# Side-chain replacements in a minibinder against an aldehyde-activating protein

The target was an aldehyde-activating protein from Pseudomonadota.

Target sequence: MTMATQHYTGSCQCGAVAFEADLDLDRTVTCNCSRCRKLGSILAFTPESSFSLNEGGETALNEYRFNTHKITHLFCATCGIEPMARATAPDGTPTVAVNVRCLDGVDLKSLTPHEHDGASA

Starting binder: NPGGEEERRARDDRIQDRLLFEAFREVIAEGEPDEERAFRRAMRRARRRLRRAGVRPPFDEDYYLWLFAAFLTFLDAHNRQ

Co-folded model of the target and the binder:
Amino acid sequence: MTMATQHYTGSCQCGAVAFEADLDLDRTVTCNCSRCRKLGSILAFTPESSFSLNEGGETALNEYRFNTHKITHLFCATCGIEPMARATAPDGTPTVAVNVRCLDGVDLKSLTPHEHDGASA
Amino acid sequence: NPGGEEERRARDDRIQDRLLFEAFREVIAEGEPDEERAFRRAMRRARRRLRRAGVRPPFDEDYYLWLFAAFLTFLDAHNRQ
């Protein structure tokens, strides 16, 4: 059984950052890069065109970039939750990684995320 | 100095993006059913090509992991229509 892309809402813990996204939750991943492994995030990726923030959400976020600064991690300036990160794919597609733990109404135990281990590469 | 270093960094960034994308697409097209083996194969291929192209280490492994994760979950679904 495949759930196609569906529409979701989500937020940081305090609510200052709220968002909507079209996501396929059958396609999630736990990324174990040096930041994601510390966050414990479960990621689903979507084009920027299928993602939107609440009014004021952009100013409620702080940015964090490291290494080559290709990924912009975005976390709530008030409560510290990282609901998403942004990057441009090599083909030019603006892309958002959504932290599925921030979605409303999602049973996290029902997810079957893909796991990546780049440390062994 | 800033002009030369900035230009070299920009060149290296473009080469990294291109070679990573090519390696990911190639490995996915090869059909390896084990995602961890697919990832490791793509990374070995990309690293070898980056070194041959003169792109200097250290490579941004965190970006590579994130991009490959996106590629597997996002672009694979996209390619299936």

All structures and binding outcomes described here were computed predictions, not measurements.

## Round 1: D13→P/D17→L/R47→A/D76→E

The starting binder served as the first template. Its D13 touched target K70, D17 formed a salt bridge with K70 and touched target P90, R47 met target A121, and D76 had no steady partner. D13→P/D17→L/R47→A/D76→E was predicted to be affinity-reducing.

No reliable pose emerged. Proline may have disturbed the first helix, and leucine could not keep the salt bridge, but neither effect was isolated.

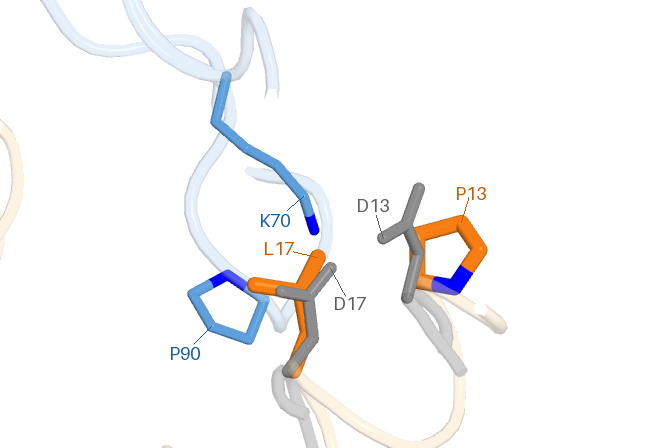
D17→L and D13→P overlaid on the template's pose near target K70 and P90, with old side chains gray, new ones orange and target residues blue. These views use one predicted model apiece and draw its polar contacts as dashes; the text goes by what most predictions agree on, which may be fewer bonds.

## Round 2: D60→Y/D62→Q/W66→D/L67→I

Binder D60 hydrogen-bonded to target N67 and T68, and D62 to target S34 and N67. W66 lay against target F45, I71, A87 and A97, and L67 against target P90. The predicted outcome of replacing all four was a large loss of affinity.

The binder could not be placed confidently. Putting aspartate into a nonpolar patch was a plausible cost, as was disrupting the hydrogen bonds.

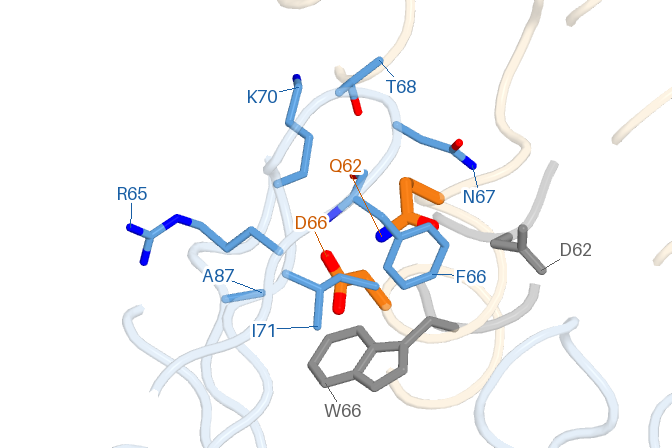
W66→D and D62→Q overlaid on the template's pose near target N67, I71 and A87.

## Round 3: Y63→F

Binder Y63, in the third helix, rested against target K70 and I71. On this prediction, Y63→F would leave binding about the same.

Phenylalanine kept both contacts despite a shifted pose, suggesting that the hydroxyl was dispensable.

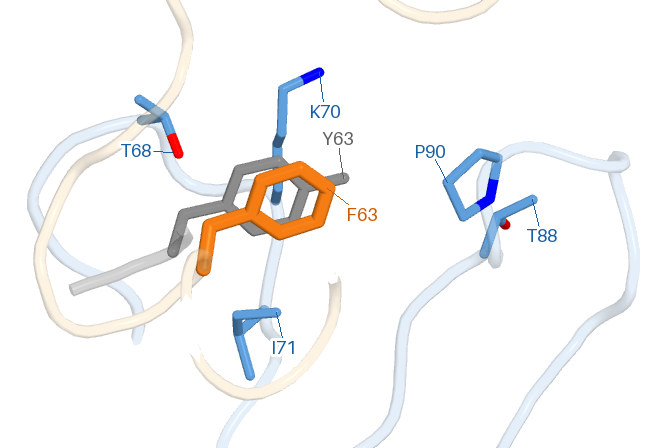
Y63→F beside target K70 and I71.

## Round 4: D13→E

Binder D13, in the first helix, touched target K70. Were D13→E adopted, the target would be expected to be held about equally tightly.

The longer glutamate found no steady partner, so the original contact probably contributed little.

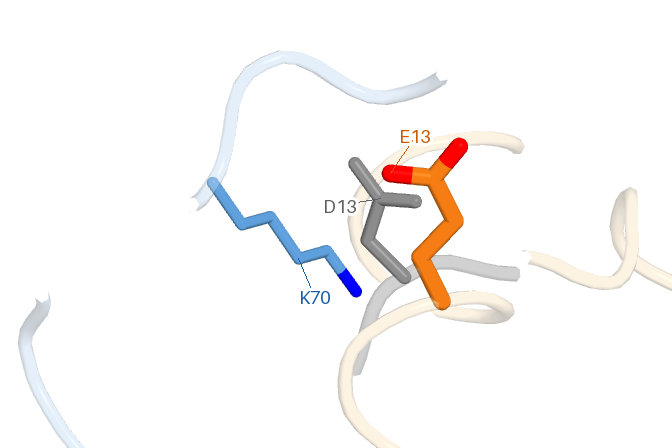
D13→E near target K70.

## Round 5: D17→N/A70→W

Binder D17 paired with target K70 and touched P90, while A70, in the third helix, met target F45. The modelled effect of D17→N/A70→W was to improve binding, and this variant became the template.

The pose shifted. N17 lost the salt bridge and only grazed P90, whereas W70 spread across target F45, A89 and P90. The indole's larger nonpolar surface may have helped, although the replacements were not tested separately.

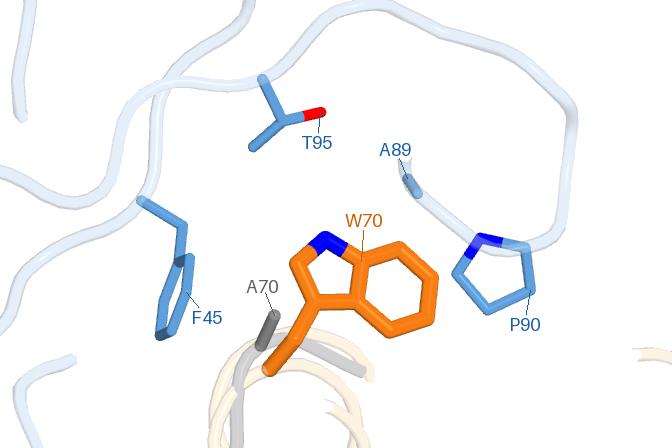
A70→W among target F45, A89, P90 and T95.

## Round 6: G31→E/W66→F

Binder G31 sat in a loop without steady target contact, and W66 occupied the patch around target F45 and I71. Modelling suggested that, upon G31→E/W66→F, the binder roughly retained its affinity. The template stayed unchanged.

E31 remained unengaged, while F66 reached target F45, I71, A85, A87 and A97. A smaller aromatic side chain apparently covered this patch adequately.

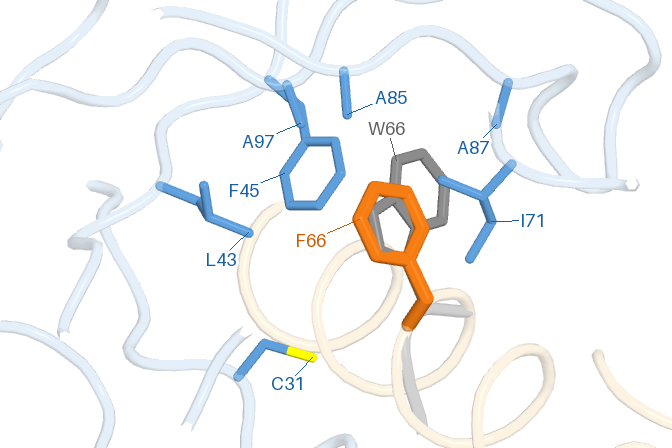
W66→F among target F45, I71, A85, A87 and A97.

## Round 7: N79→R

Binder N79, near the end of the third helix, had no steady target partner. N79→R was predicted to be a strongly affinity-enhancing replacement and entered the template.

R79 lay near target R27, a pairing of positive charges that did not explain the gain. The pose also shifted: binder Q16 hydrogen-bonded to target K70, and binder N17 and L20 settled against target P90, while some contacts of binder D60 and D62 disappeared. The benefit may have come through this rearrangement.

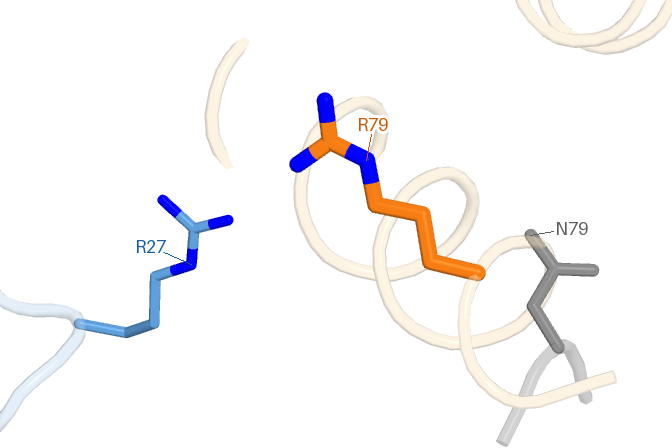
N79→R near target R27, with the old binder overlaid on the new pose.

## Round 8: R9→Y/F21→L/E35→Y/D60→L

Binder R9 had no steady partner, F21 touched target P90 and D91, and E35 paired with target R27. D60 touched target N67 and hydrogen-bonded to T68. For the four replacements, the predicted outcome was essentially unchanged affinity, and none was kept.

Y9 stayed unengaged and Y35 grazed target H114, while L21 and L60 kept their predecessors' neighbours. The lost salt bridge and hydrogen bonds were perhaps dispensable, or were compensated for.

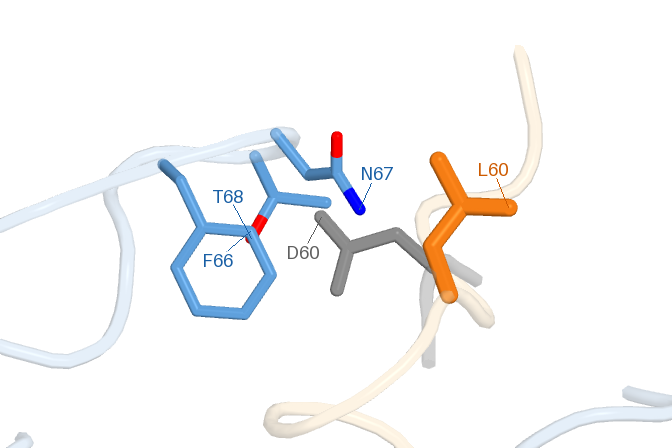
D60→L beside target F66, N67 and T68.

## Round 9: F39→E/R40→N/L65→H/R79→W

Binder F39 grazed target H116, R40 lacked a steady partner, L65 nestled against target V29, C31 and H116, and R79 neighboured target R27. On this prediction, replacing them would make binding much weaker.

In a shifted pose, E39 hydrogen-bonded to target N32, H65 moved to target N32 and C33, and N40 and W79 had no lasting contacts. Losing the nonpolar leucine, the previously favorable arginine, or both could account for the decline.

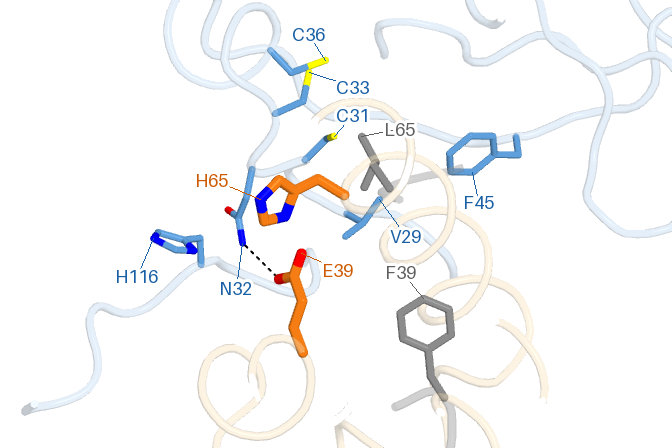
L65→H and F39→E near target V29, C31, N32, C33 and H116.

## Round 10: E61→D/W70→A/F74→Y/D76→E

Along the binder's third helix, E61 engaged target C33 and S34, and W70 covered target A87 through P90 and hydrogen-bonded to T95. F74 touched target D91, and D76 paired with target R27. With these four replaced, the target was expected to be held far more weakly.

D61 still hydrogen-bonded to S34 and E76 kept the salt bridge, but A70 reached only P90 and Y74 disengaged. Removing the broad indole seemed the likeliest cause, though it was not isolated.

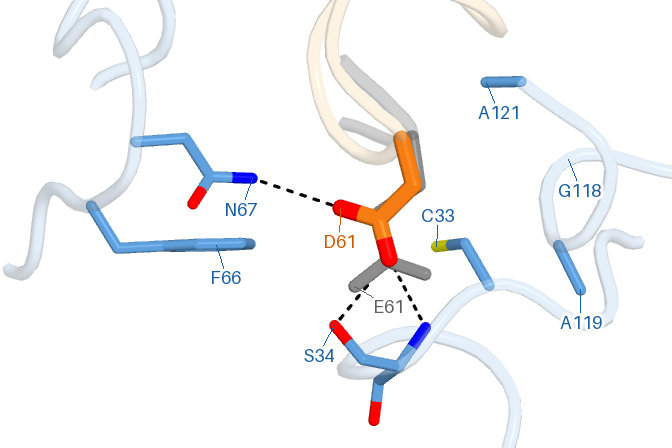
E61→D beside target C33, S34 and N67.

## Round 11: F21→D/E35→T/F59→V/D76→L

Binder F21 touched target P90 and D91, F59 grazed target A121, and both E35 and D76 formed salt bridges with target R27. Relative to the template, these replacements sharply reduced modelled binding.

D21, T35 and V59 had no steady partners, while L76 lay against target R27 and H114. Removing both acidic partners of R27 may have been costly, especially with the binder's positive R79 retained.

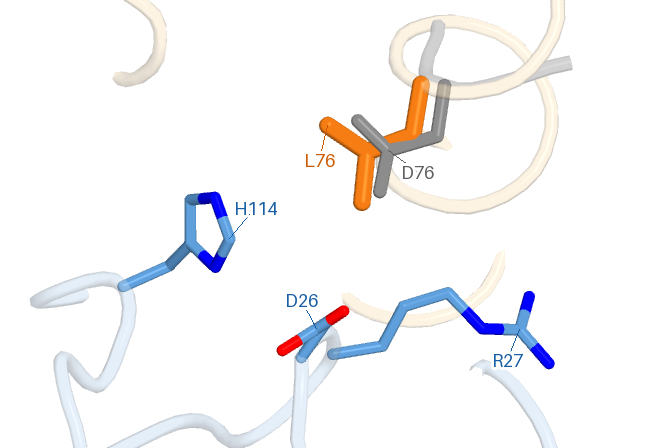
D76→L near target D26, R27 and H114, with the old binder overlaid on the new pose.

## Round 12: E61→G/Y64→E/F68→L/R80→G

Binder E61 hydrogen-bonded to target S34, Y64 touched target H116 and A121, F68 met target H114 and H116, and R80 grazed target M3. Modelling suggested that the binder lost affinity when these were replaced.

G61 made only glancing contacts, G80 had no steady ones, and E64 and L68 kept only H116. Lost hydrogen bonds, reduced aromatic coverage and glycine's tendency to loosen helices could each have contributed.

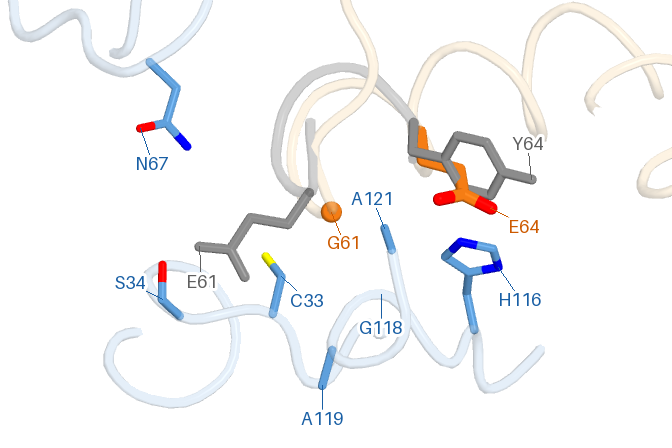
E61→G and Y64→E near target C33, S34, H116 and A121.

## Round 13: N17→D/F21→D

In the binder's first helix, N17 touched target P90, and F21 touched target P90 and D91. N17→D/F21→D was predicted to enhance affinity and was carried forward.

Both aspartates kept the same neighbours, so the contacts did not explain the gain. F21→D had also appeared in round 11, showing why a group's outcome should not be assigned to each member.

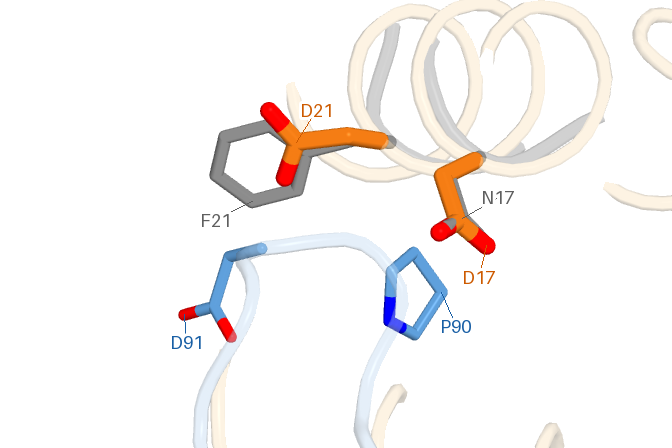
F21→D and N17→D beside target P90 and D91.

## Round 14: D21→V/P58→N/F59→I/E61→D

Binder D21 touched target P90 and D91. In the binder's loop, P58 met target K70 and F59 had no steady partner; just beyond it, E61 engaged target C33 and S34. The predicted outcome of replacing them was a gain of affinity, giving a new template.

V21 kept the same neighbours, N58 reached target T68 as well as K70, I59 grazed T68, and D61 preserved the hydrogen bonds to S34. Valine may have relieved repulsion from the acidic D91, but no single replacement could be credited.

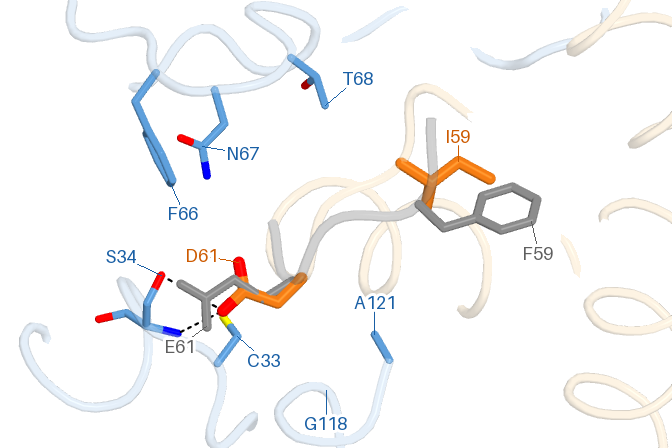
E61→D and F59→I near target C33, S34, N67 and T68.

## Round 15: D13→N

Binder D13 now formed a salt bridge with target K70. On this prediction, D13→N would make binding essentially no different, and it was not kept.

N13 hydrogen-bonded to K70, and binder R40 gained a salt bridge with target D117. A charge at position 13 therefore seemed optional.

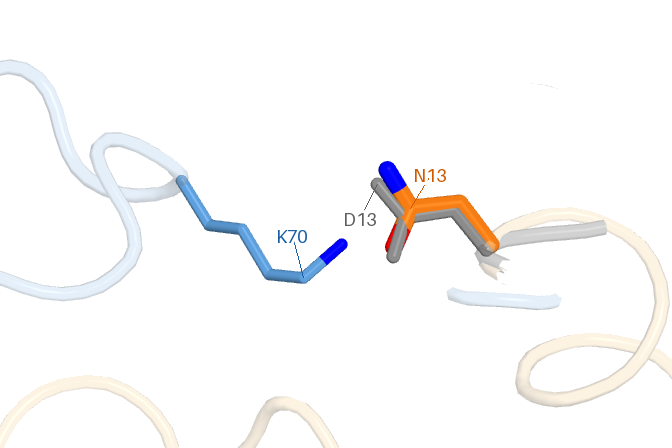
D13→N beside target K70.

## Round 16: W66→L/A69→W

Binder W66 contacted target F45, I71, A85 through A87 and T95 through A97, while A69 touched target F45. Were W66→L/A69→W adopted, the target would be held far more weakly, according to the prediction.

L66 kept only F45 and I71, W69 met F45 and T95, and binder W70 lost target A87 and T88. Leucine probably underfilled the patch, and the added bulk at 69 may have displaced its neighbour.

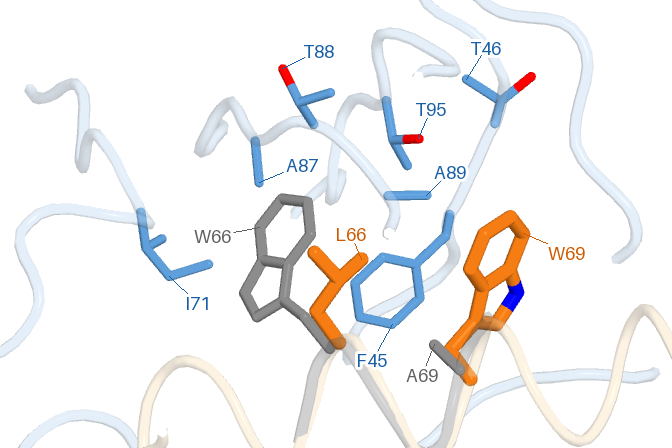
W66→L and A69→W among target F45, I71, A87 and T95.

## What this target wants from a binder

The best design came from round 14 and was predicted to bind far better than the start. It carried F21→V/P58→N/F59→I/E61→D/A70→W/N79→R.

Final binder: NPGGEEERRARDDRIQDRLLVEAFREVIAEGEPDEERAFRRAMRRARRRLRRAGVRPNIDDDYYLWLFAWFLTFLDAHRRQ

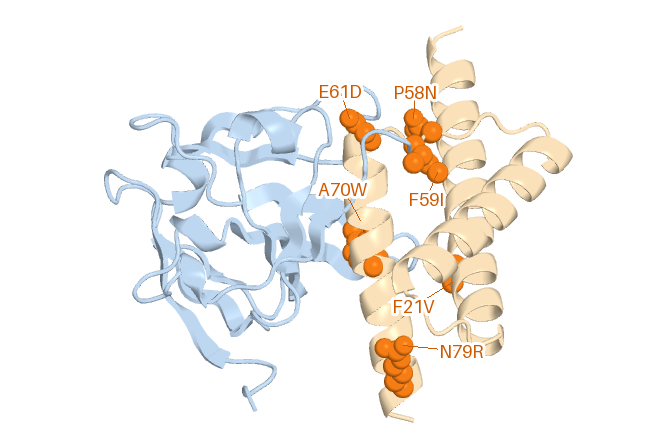
The final complex, with the target pale blue, the binder pale orange and side chains differing from the start as orange spheres.

The predictions favored an interface built on the binder's third helix: tryptophan or phenylalanine at 66 against target F45 and I71, and tryptophan at 70 across target A87 through P90. Arginine at 79 was the only individually demonstrated gain in predicted binding, although its mechanism remained unclear.

Grouped replacements gave more tentative support to binder leucine at 65, a small residue at 69, aromatics at 64 and 68 near target H116, an acid at 61 for target S34, and an acid at 76 for target R27. Binder positions 13, 21, 60 and 63 tolerated some variation.

The predictions disfavored combinations that removed the aromatic ring at 66 or 70, stripped target R27 of both acidic partners, or put proline or glycine into the binder's helices.